# Mutating a minibinder against 3-oxoacyl-[acyl-carrier-protein] reductase

The target is 3-oxoacyl-[acyl-carrier-protein] reductase from Sporosarcina newyorkensis.

Target sequence: MSRLGKLLNKVAVVTGAAQGIGARISERLLEDGATVAMLDVNFDHLEQTANKLDPLGERVLALKCDVADQTDVKNTFSTIYEKLGKIDILINNAGITRDAFLPLVKCFVRRKDTYYDLLSE

Starting binder: MPEEGLYVVIDIYFRKEGGKYIPEPEVEVVKTFKEAFKLFWEYAQQPKPPEPPLSPEVFEEFVDKVIDIVEELL

A model of the two together, with the target as the first chain:
Amino acid sequence: MSRLGKLLNKVAVVTGAAQGIGARISERLLEDGATVAMLDVNFDHLEQTANKLDPLGERVLALKCDVADQTDVKNTFSTIYEKLGKIDILINNAGITRDAFLPLVKCFVRRKDTYYDLLSE
Amino acid sequence: MPEEGLYVVIDIYFRKEGGKYIPEPEVEVVKTFKEAFKLFWEYAQQPKPPEPPLSPEVFEEFVDKVIDIVEELL
Repeated sequence: MSRLGKLLNKVAVVTGAAQGIGARISERLLEDGATVAMLDVNFDHLEQTANKLDPLGERVLALKCDVADQTDVKNTFSTIYEKLGKIDILINNAGITRDAFLPLVKCFVRRKDTYYDLLSE
Repeated sequence: MPEEGLYVVIDIYFRKEGGKYIPEPEVEVVKTFKEAFKLFWEYAQQPKPPEPPLSPEVFEEFVDKVIDIVEELL
């Protein structure tokens, strides 16, 4: 059942979006009204998926991005911001299959309505 | 200048349990794009193995879970 606009005016970035979980999440975000920047290193597959999900090209921005290349990532996010105006959602789809949740990631967990976010450093 | 706002960052993992892979989200909510980009970049530096095969039911249940989380937080 469609969520009819629950994500209207929201912008999502999805990596690994050419297929699999990334493509399906992108499809669901679009169904709920989001604009989606779909990123993948394999642009040919990405473009095929993007055309399937958004045949009119109105709400999908497909961008080739090698997420292992910092310059490519910075340029890609700059393009997203320039074309779409903001980013609300980041879906990182790297397929980590070991027993570790991102223990290498140090992050601050804050909601916008929470004034404090100081986690262990 | 960092942009302030609400950024929902979802990192997708596959935890191996009993010979099967179980997809799990890790959800982070941060206030600035700088923080969101740092999380993105640090996650993106990890190897990207092939996505394990999932039954259609597990696949769709996980996707529903991710979408529900996003919609609850925004």

All structures and binding effects described here are computed, not measured.

## 1. Lysine in place of Glu60

Predicted affinity is essentially unchanged. Glu60, in the binder's second helix, forms a salt bridge with target Arg24, whereas lysine finds no lasting partner. That bridge appears dispensable, but the starting binder remains the working design.

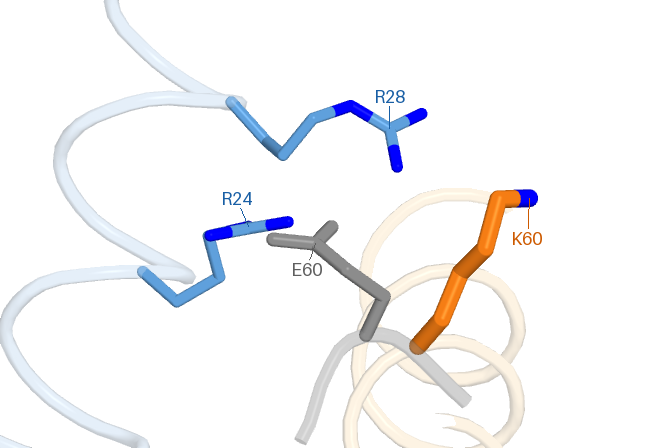
Lysine in place of Glu60 near target Arg24 and Arg28, with the old side chain gray, the new one orange and target residues blue. Only one of the repeated predictions is pictured each time, with dashes for its possible hydrogen bonds; the discussion ignores those that don't recur across predictions.

## 2. Methionine in place of Glu60

This mutation is predicted to impair binding. Methionine only grazes target Arg24, and the binder shifts. Since lysine gives up the same salt bridge harmlessly, the likelier problem is a hydrophobic side chain in charged surroundings.

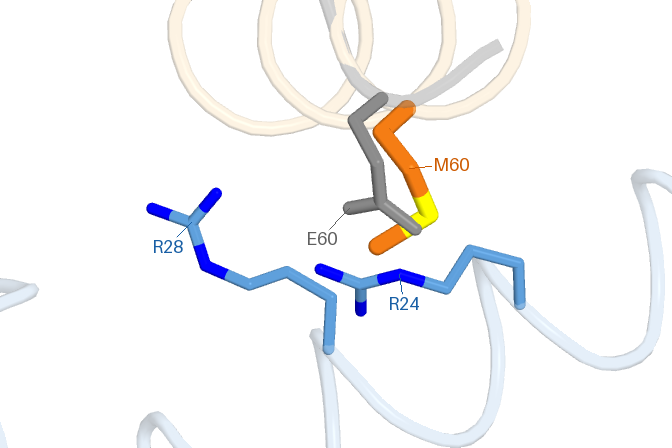
Methionine in place of Glu60, with target Arg24 and Arg28.

## 3. Aspartate in place of Val30

The calculation disfavors this mutant. Neither residue, on the binder's second strand, keeps contact with the target, yet the pose moves and binder Tyr43 loses its hydrogen bond to target Asn92. Aspartate suits strands poorly, so it may act by unsettling the binder's fold.

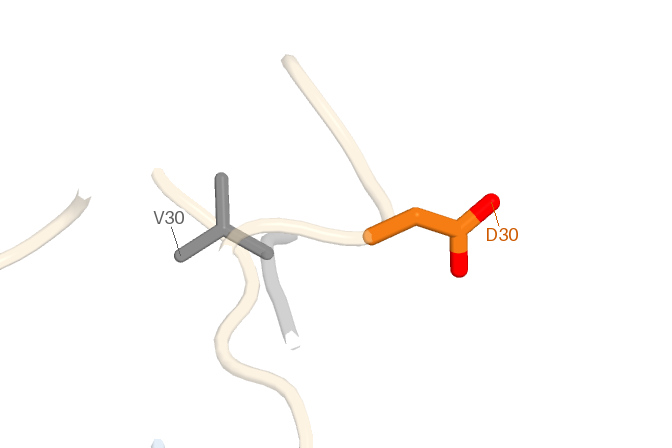
Aspartate in place of Val30, with the old binder overlaid on the new pose.

## 4. Aspartate in place of Ile10, alanine in place of Val29

The double mutant is expected to be a weaker binder. Ile10, on the binder's first strand, makes backbone hydrogen bonds to target Leu90 and Asn92 and rests against Ile91. That pairing disappears, and Asp10 pairs with target Cys107 instead. On the second strand, Val29 has no steady partner, and its replacement just brushes target Leu118. A charge within the paired strand is a plausible cause, though the mutations cannot be separated.

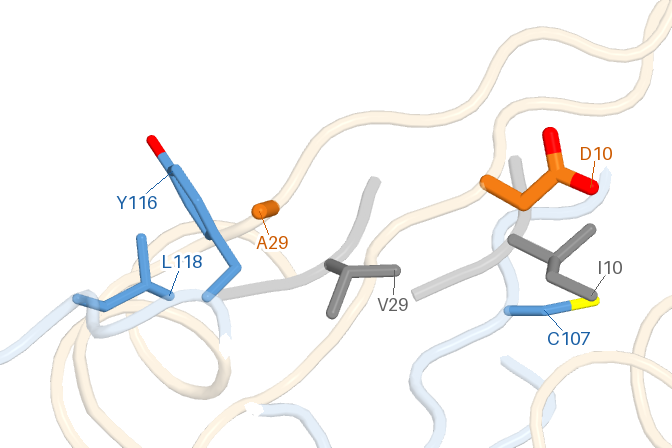
Aspartate in place of Ile10 and alanine in place of Val29, with target Cys107, Tyr116 and Leu118 and the old binder overlaid.

## 5. Proline in place of Ile12, tyrosine in place of Phe40

The predicted effect is negative. Binder Ile12 hydrogen-bonds through its backbone to target Asn92; proline, which lacks an amide hydrogen, loses this bond, and neighboring strand pairing loosens as the pose shifts. Phe40, in the binder's first helix, nestles among target Thr15, Val67, Val73, Phe77, Leu90 and Asn92. Tyrosine retains only Val67 and Asn92, perhaps because its hydroxyl suits this largely nonpolar pocket poorly. Either mutation could be responsible.

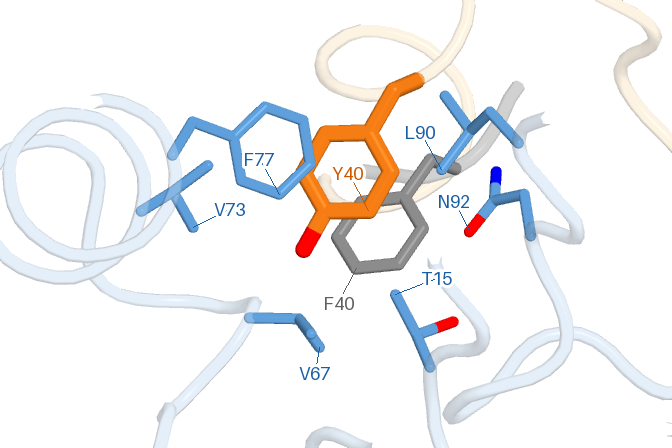
Tyrosine in place of Phe40, with target Thr15, Val67, Val73, Phe77, Leu90 and Asn92.

## 6. Leucine in place of Glu60

Predicted affinity is far lower. Where glutamate pairs with target Arg24, leucine leaves the binder without a reliable placement, so its contacts cannot be interpreted. Together with methionine, it suggests that this position tolerates either charge better than a hydrophobic group.

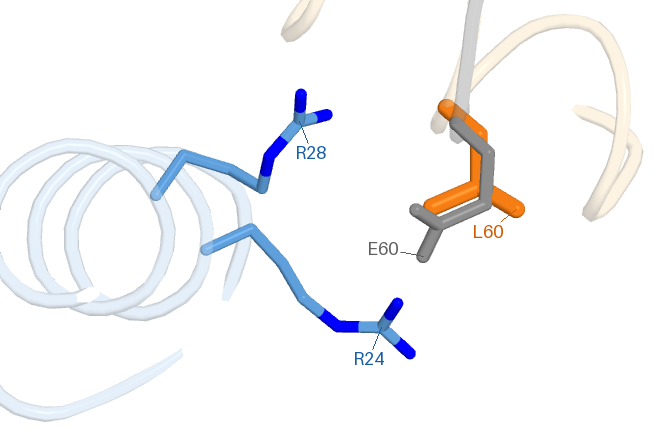
Leucine in place of Glu60, with target Arg24 and Arg28.

## 7. Valine in place of Arg15, glutamine in place of Leu74

This pair is predicted to improve binding. On the binder's first strand, Arg15 barely reaches the like-charged target Arg98, while valine settles against target Leu104. At the binder's C-terminus, glutamine keeps leucine's contacts with target Lys10 and Ile89, adds Leu7 and hydrogen-bonds to Lys10. Both changes make chemical sense, but neither can be credited alone. The mutant becomes the working design.

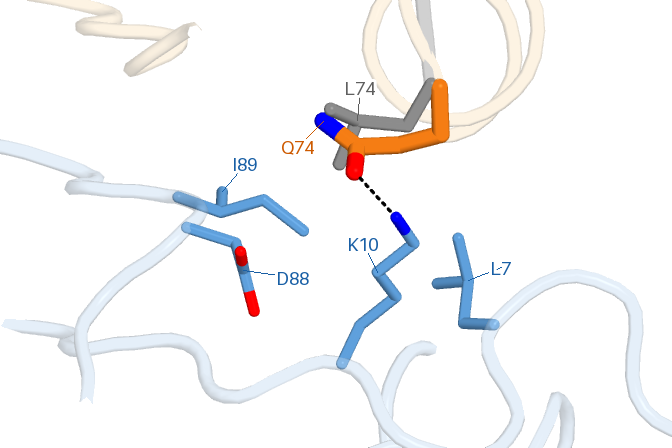
Glutamine in place of Leu74, with target Leu7, Lys10, Asp88 and Ile89 and the old binder overlaid.

## 8. Phenylalanine in place of Asp11

A weaker binder is expected. Asp11, on the binder's first strand, hydrogen-bonds to target Asn92, whereas the ring can only lean against it. The pose shifts, and binder Ile12 and Tyr43 also lose their hydrogen bonds to Asn92. A small polar side chain seems to help hold this network together.

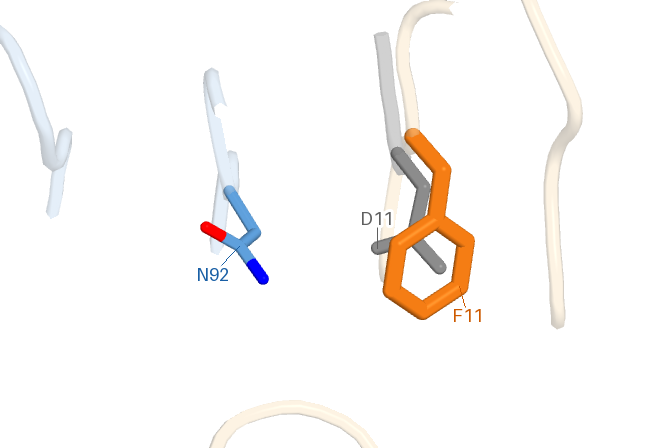
Phenylalanine in place of Asp11, with target Asn92 and the old binder overlaid.

## 9. Glutamate in place of Val63

The calculation strongly disfavors this mutation. Val63, in the binder's second helix, lies against target Arg24 and Ile25. Glutamate forms salt bridges with Arg24 and Arg28 but abandons Ile25, and binder Glu60 loses its own bridge. The new ion pairs apparently cannot repay the cost of putting a charge into a hydrophobic contact.

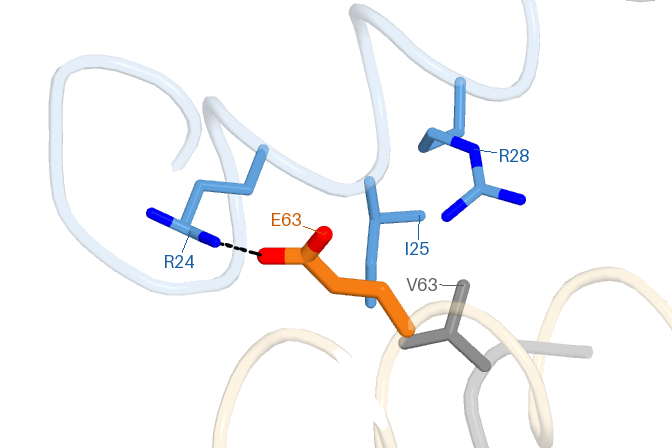
Glutamate in place of Val63, with target Arg24, Ile25 and Arg28.

## 10. Lysine in place of Leu6

Predicted affinity is higher, and lysine joins the working design. Both side chains, in the loop before the binder's first strand, only skim target Asp88. A positive charge near that aspartate might help, but no salt bridge appears, and the contacts do not explain the gain.

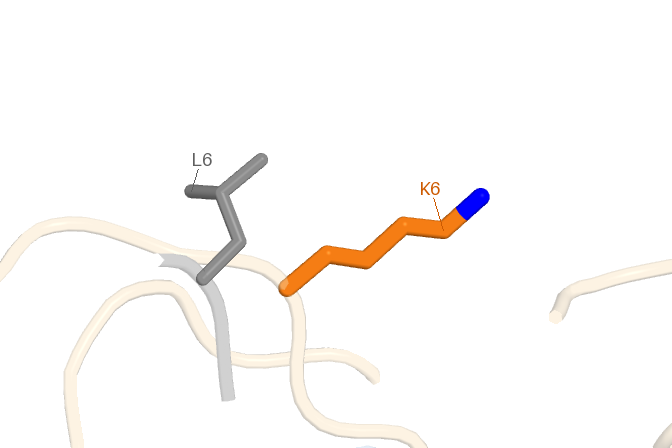
Lysine in place of Leu6, with no target residue close enough to show.

## 11. Isoleucine in place of Pro49

The predicted effect is positive. Pro49, in the loop between the binder's helices, simply rests on target Gly95. Isoleucine forms a backbone hydrogen bond with Gly95 and packs against target Thr97, while binder Leu54 gains contact with target Ile21. Restoring the amide hydrogen that proline lacks probably helps fasten the loop. The mutation is carried forward.

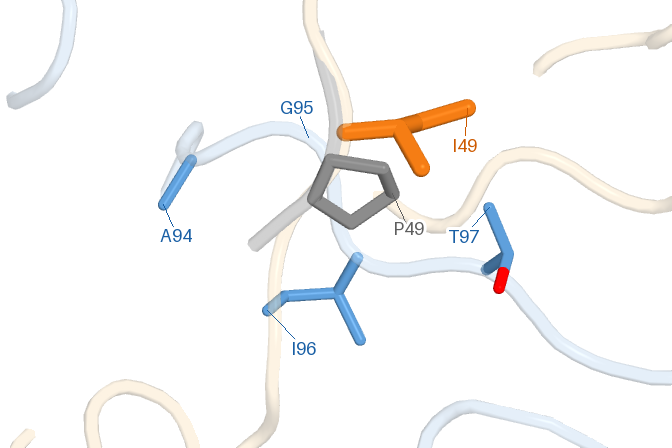
Isoleucine in place of Pro49, with target Ala94, Gly95, Ile96 and Thr97.

## 12. Arginine in place of Lys6, proline in place of Ile10

This mutant is expected to be a much weaker binder. The binder's first strand leaves target Asp88, Leu90 and Asn92. Arg6 now bonds to the backbone of target Arg111, bringing like charges together, and Pro10 pairs with target Cys107. Neither mutation is isolated, but the strand makes a similar move in mutant 4, suggesting that Ile10 helps keep it in place.

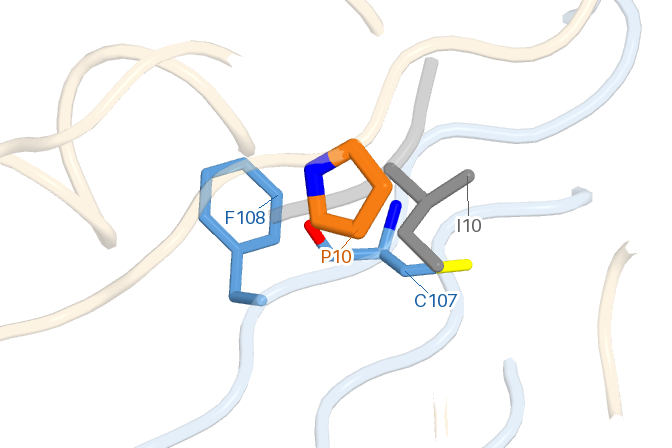
Proline in place of Ile10, with target Cys107 and Phe108 and the old binder overlaid.

## 13. Isoleucine in place of Val63

The calculation finds little difference, so valine stays. Isoleucine preserves the contacts with target Arg24 and Ile25 and reaches Ile21, which binder Leu54 in turn releases. Unlike glutamate, either branched hydrophobic residue seems to suit this site.

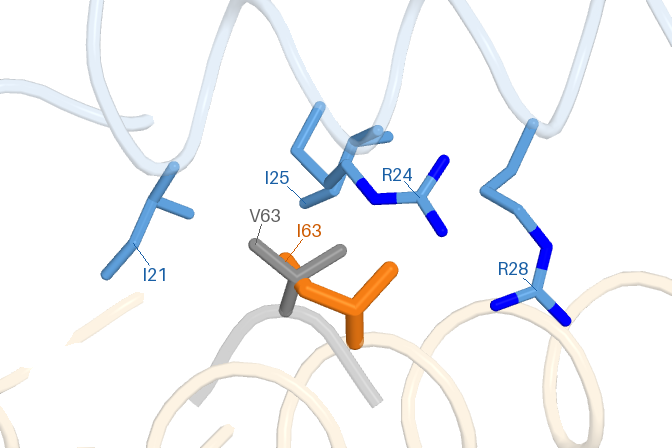
Isoleucine in place of Val63, with target Ile21, Arg24, Ile25 and Arg28.

## 14. Methionine in place of Phe62

This change is predicted to impair binding. Both residues touch target Ile21 from the binder's second helix, but with methionine, binder Phe14, Val15 and Lys48 lose contacts with target Gly95, Arg98 and Ala94, respectively. The rigid ring may brace this region better than a flexible chain.

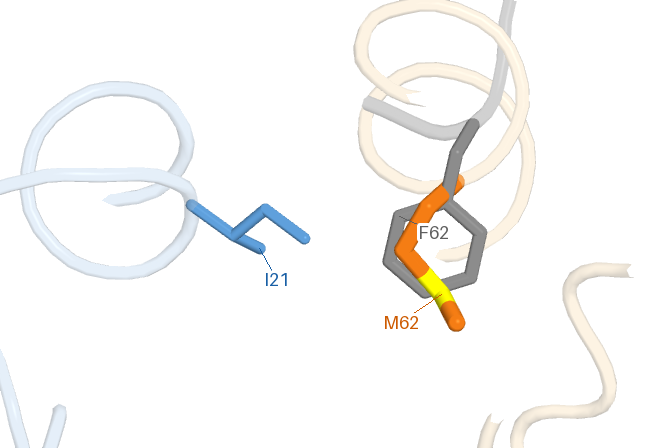
Methionine in place of Phe62, with target Ile21.

## 15. Arginine in place of Glu71

Predicted affinity holds roughly level. Glu71, late in the binder's second helix, touches target Lys6 and Leu7 and lies near the like-charged Asp32. Arginine forms a salt bridge with Asp32 but loses Leu7 and approaches target Arg28, apparently trading one repulsion for another. Glutamate is retained.

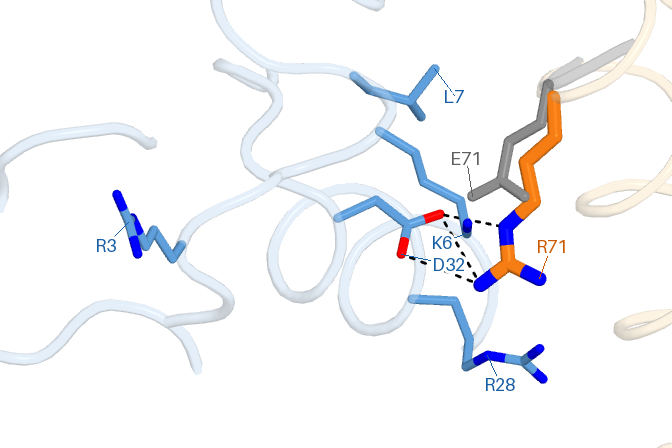
Arginine in place of Glu71, with target Arg3, Lys6, Leu7, Arg28 and Asp32.

## 16. Leucine in place of Glu26

The predicted effect is neutral. On the binder's second strand, a salt bridge to target Arg98 gives way to hydrophobic contact with target Phe108. The exchange seems about even, and the working design keeps Glu26.

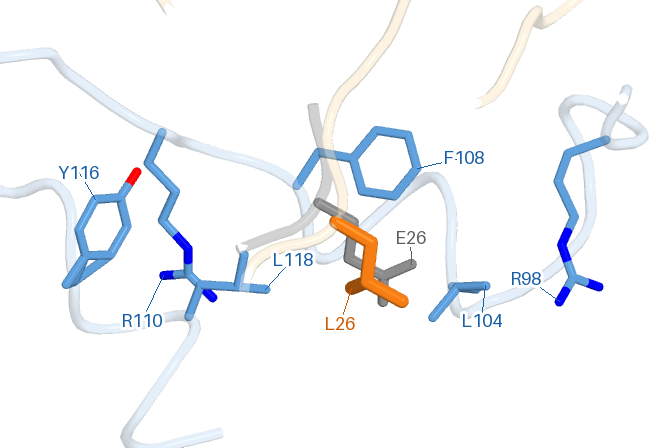
Leucine in place of Glu26, with target Arg98, Leu104, Phe108, Arg110, Tyr116 and Leu118.

## 17. Histidine in place of Glu42

Binding is expected to stay much the same. Glu42, in the binder's first helix, hardly touches target Arg110, and histidine has no persistent partner, so little seems to be at stake. The mutation is not adopted.

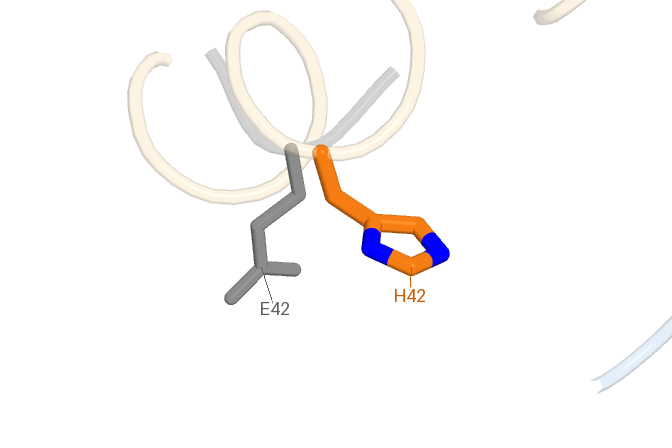
Histidine in place of Glu42, with no target residue close enough to show.

## The final design and what the predictions favor

The best design is mutant 11, which carries Lys6, Val15, Ile49 and Gln74. It is predicted to bind far better than the starting binder, through a confidently modelled interface.

Final binder: MPEEGKYVVIDIYFVKEGGKYIPEPEVEVVKTFKEAFKLFWEYAQQPKIPEPPLSPEVFEEFVDKVIDIVEELQ

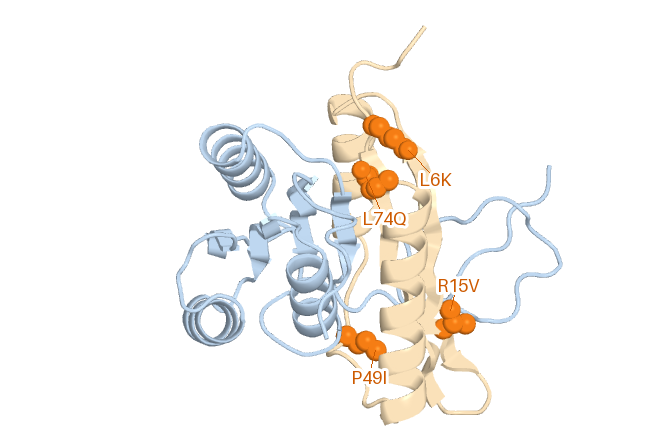
The final complex, with the target pale blue, the binder pale orange and the mutated side chains as orange spheres.

The predictions favor a binder strand paired with target Asp88, Leu90 and Asn92, with hydrophobic Val8, Ile10 and Ile12 supplying backbone hydrogen bonds and a small polar Asp11 engaging Asn92. In the model, the binder's first helix covers target Val67, Val73 and Phe77 with aromatic rings, notably Phe40. Its second helix meets target Ile21 and Ile25, where the calculation prefers phenylalanine to methionine at 62 and accepts valine or isoleucine at 63.

Around this core, the predictions favor a backbone donor at binder position 49 facing target Gly95, lysine at 6, and Val15 together with Gln74. They disfavor hydrophobic residues at 60, a bulky ring at 11 and aspartate at 30, as well as the double mutants that put proline or aspartate into the paired strand. New salt bridges bring no predicted gain here, and the mutant that makes them at the expense of hydrophobic packing at position 63 is strongly disfavored.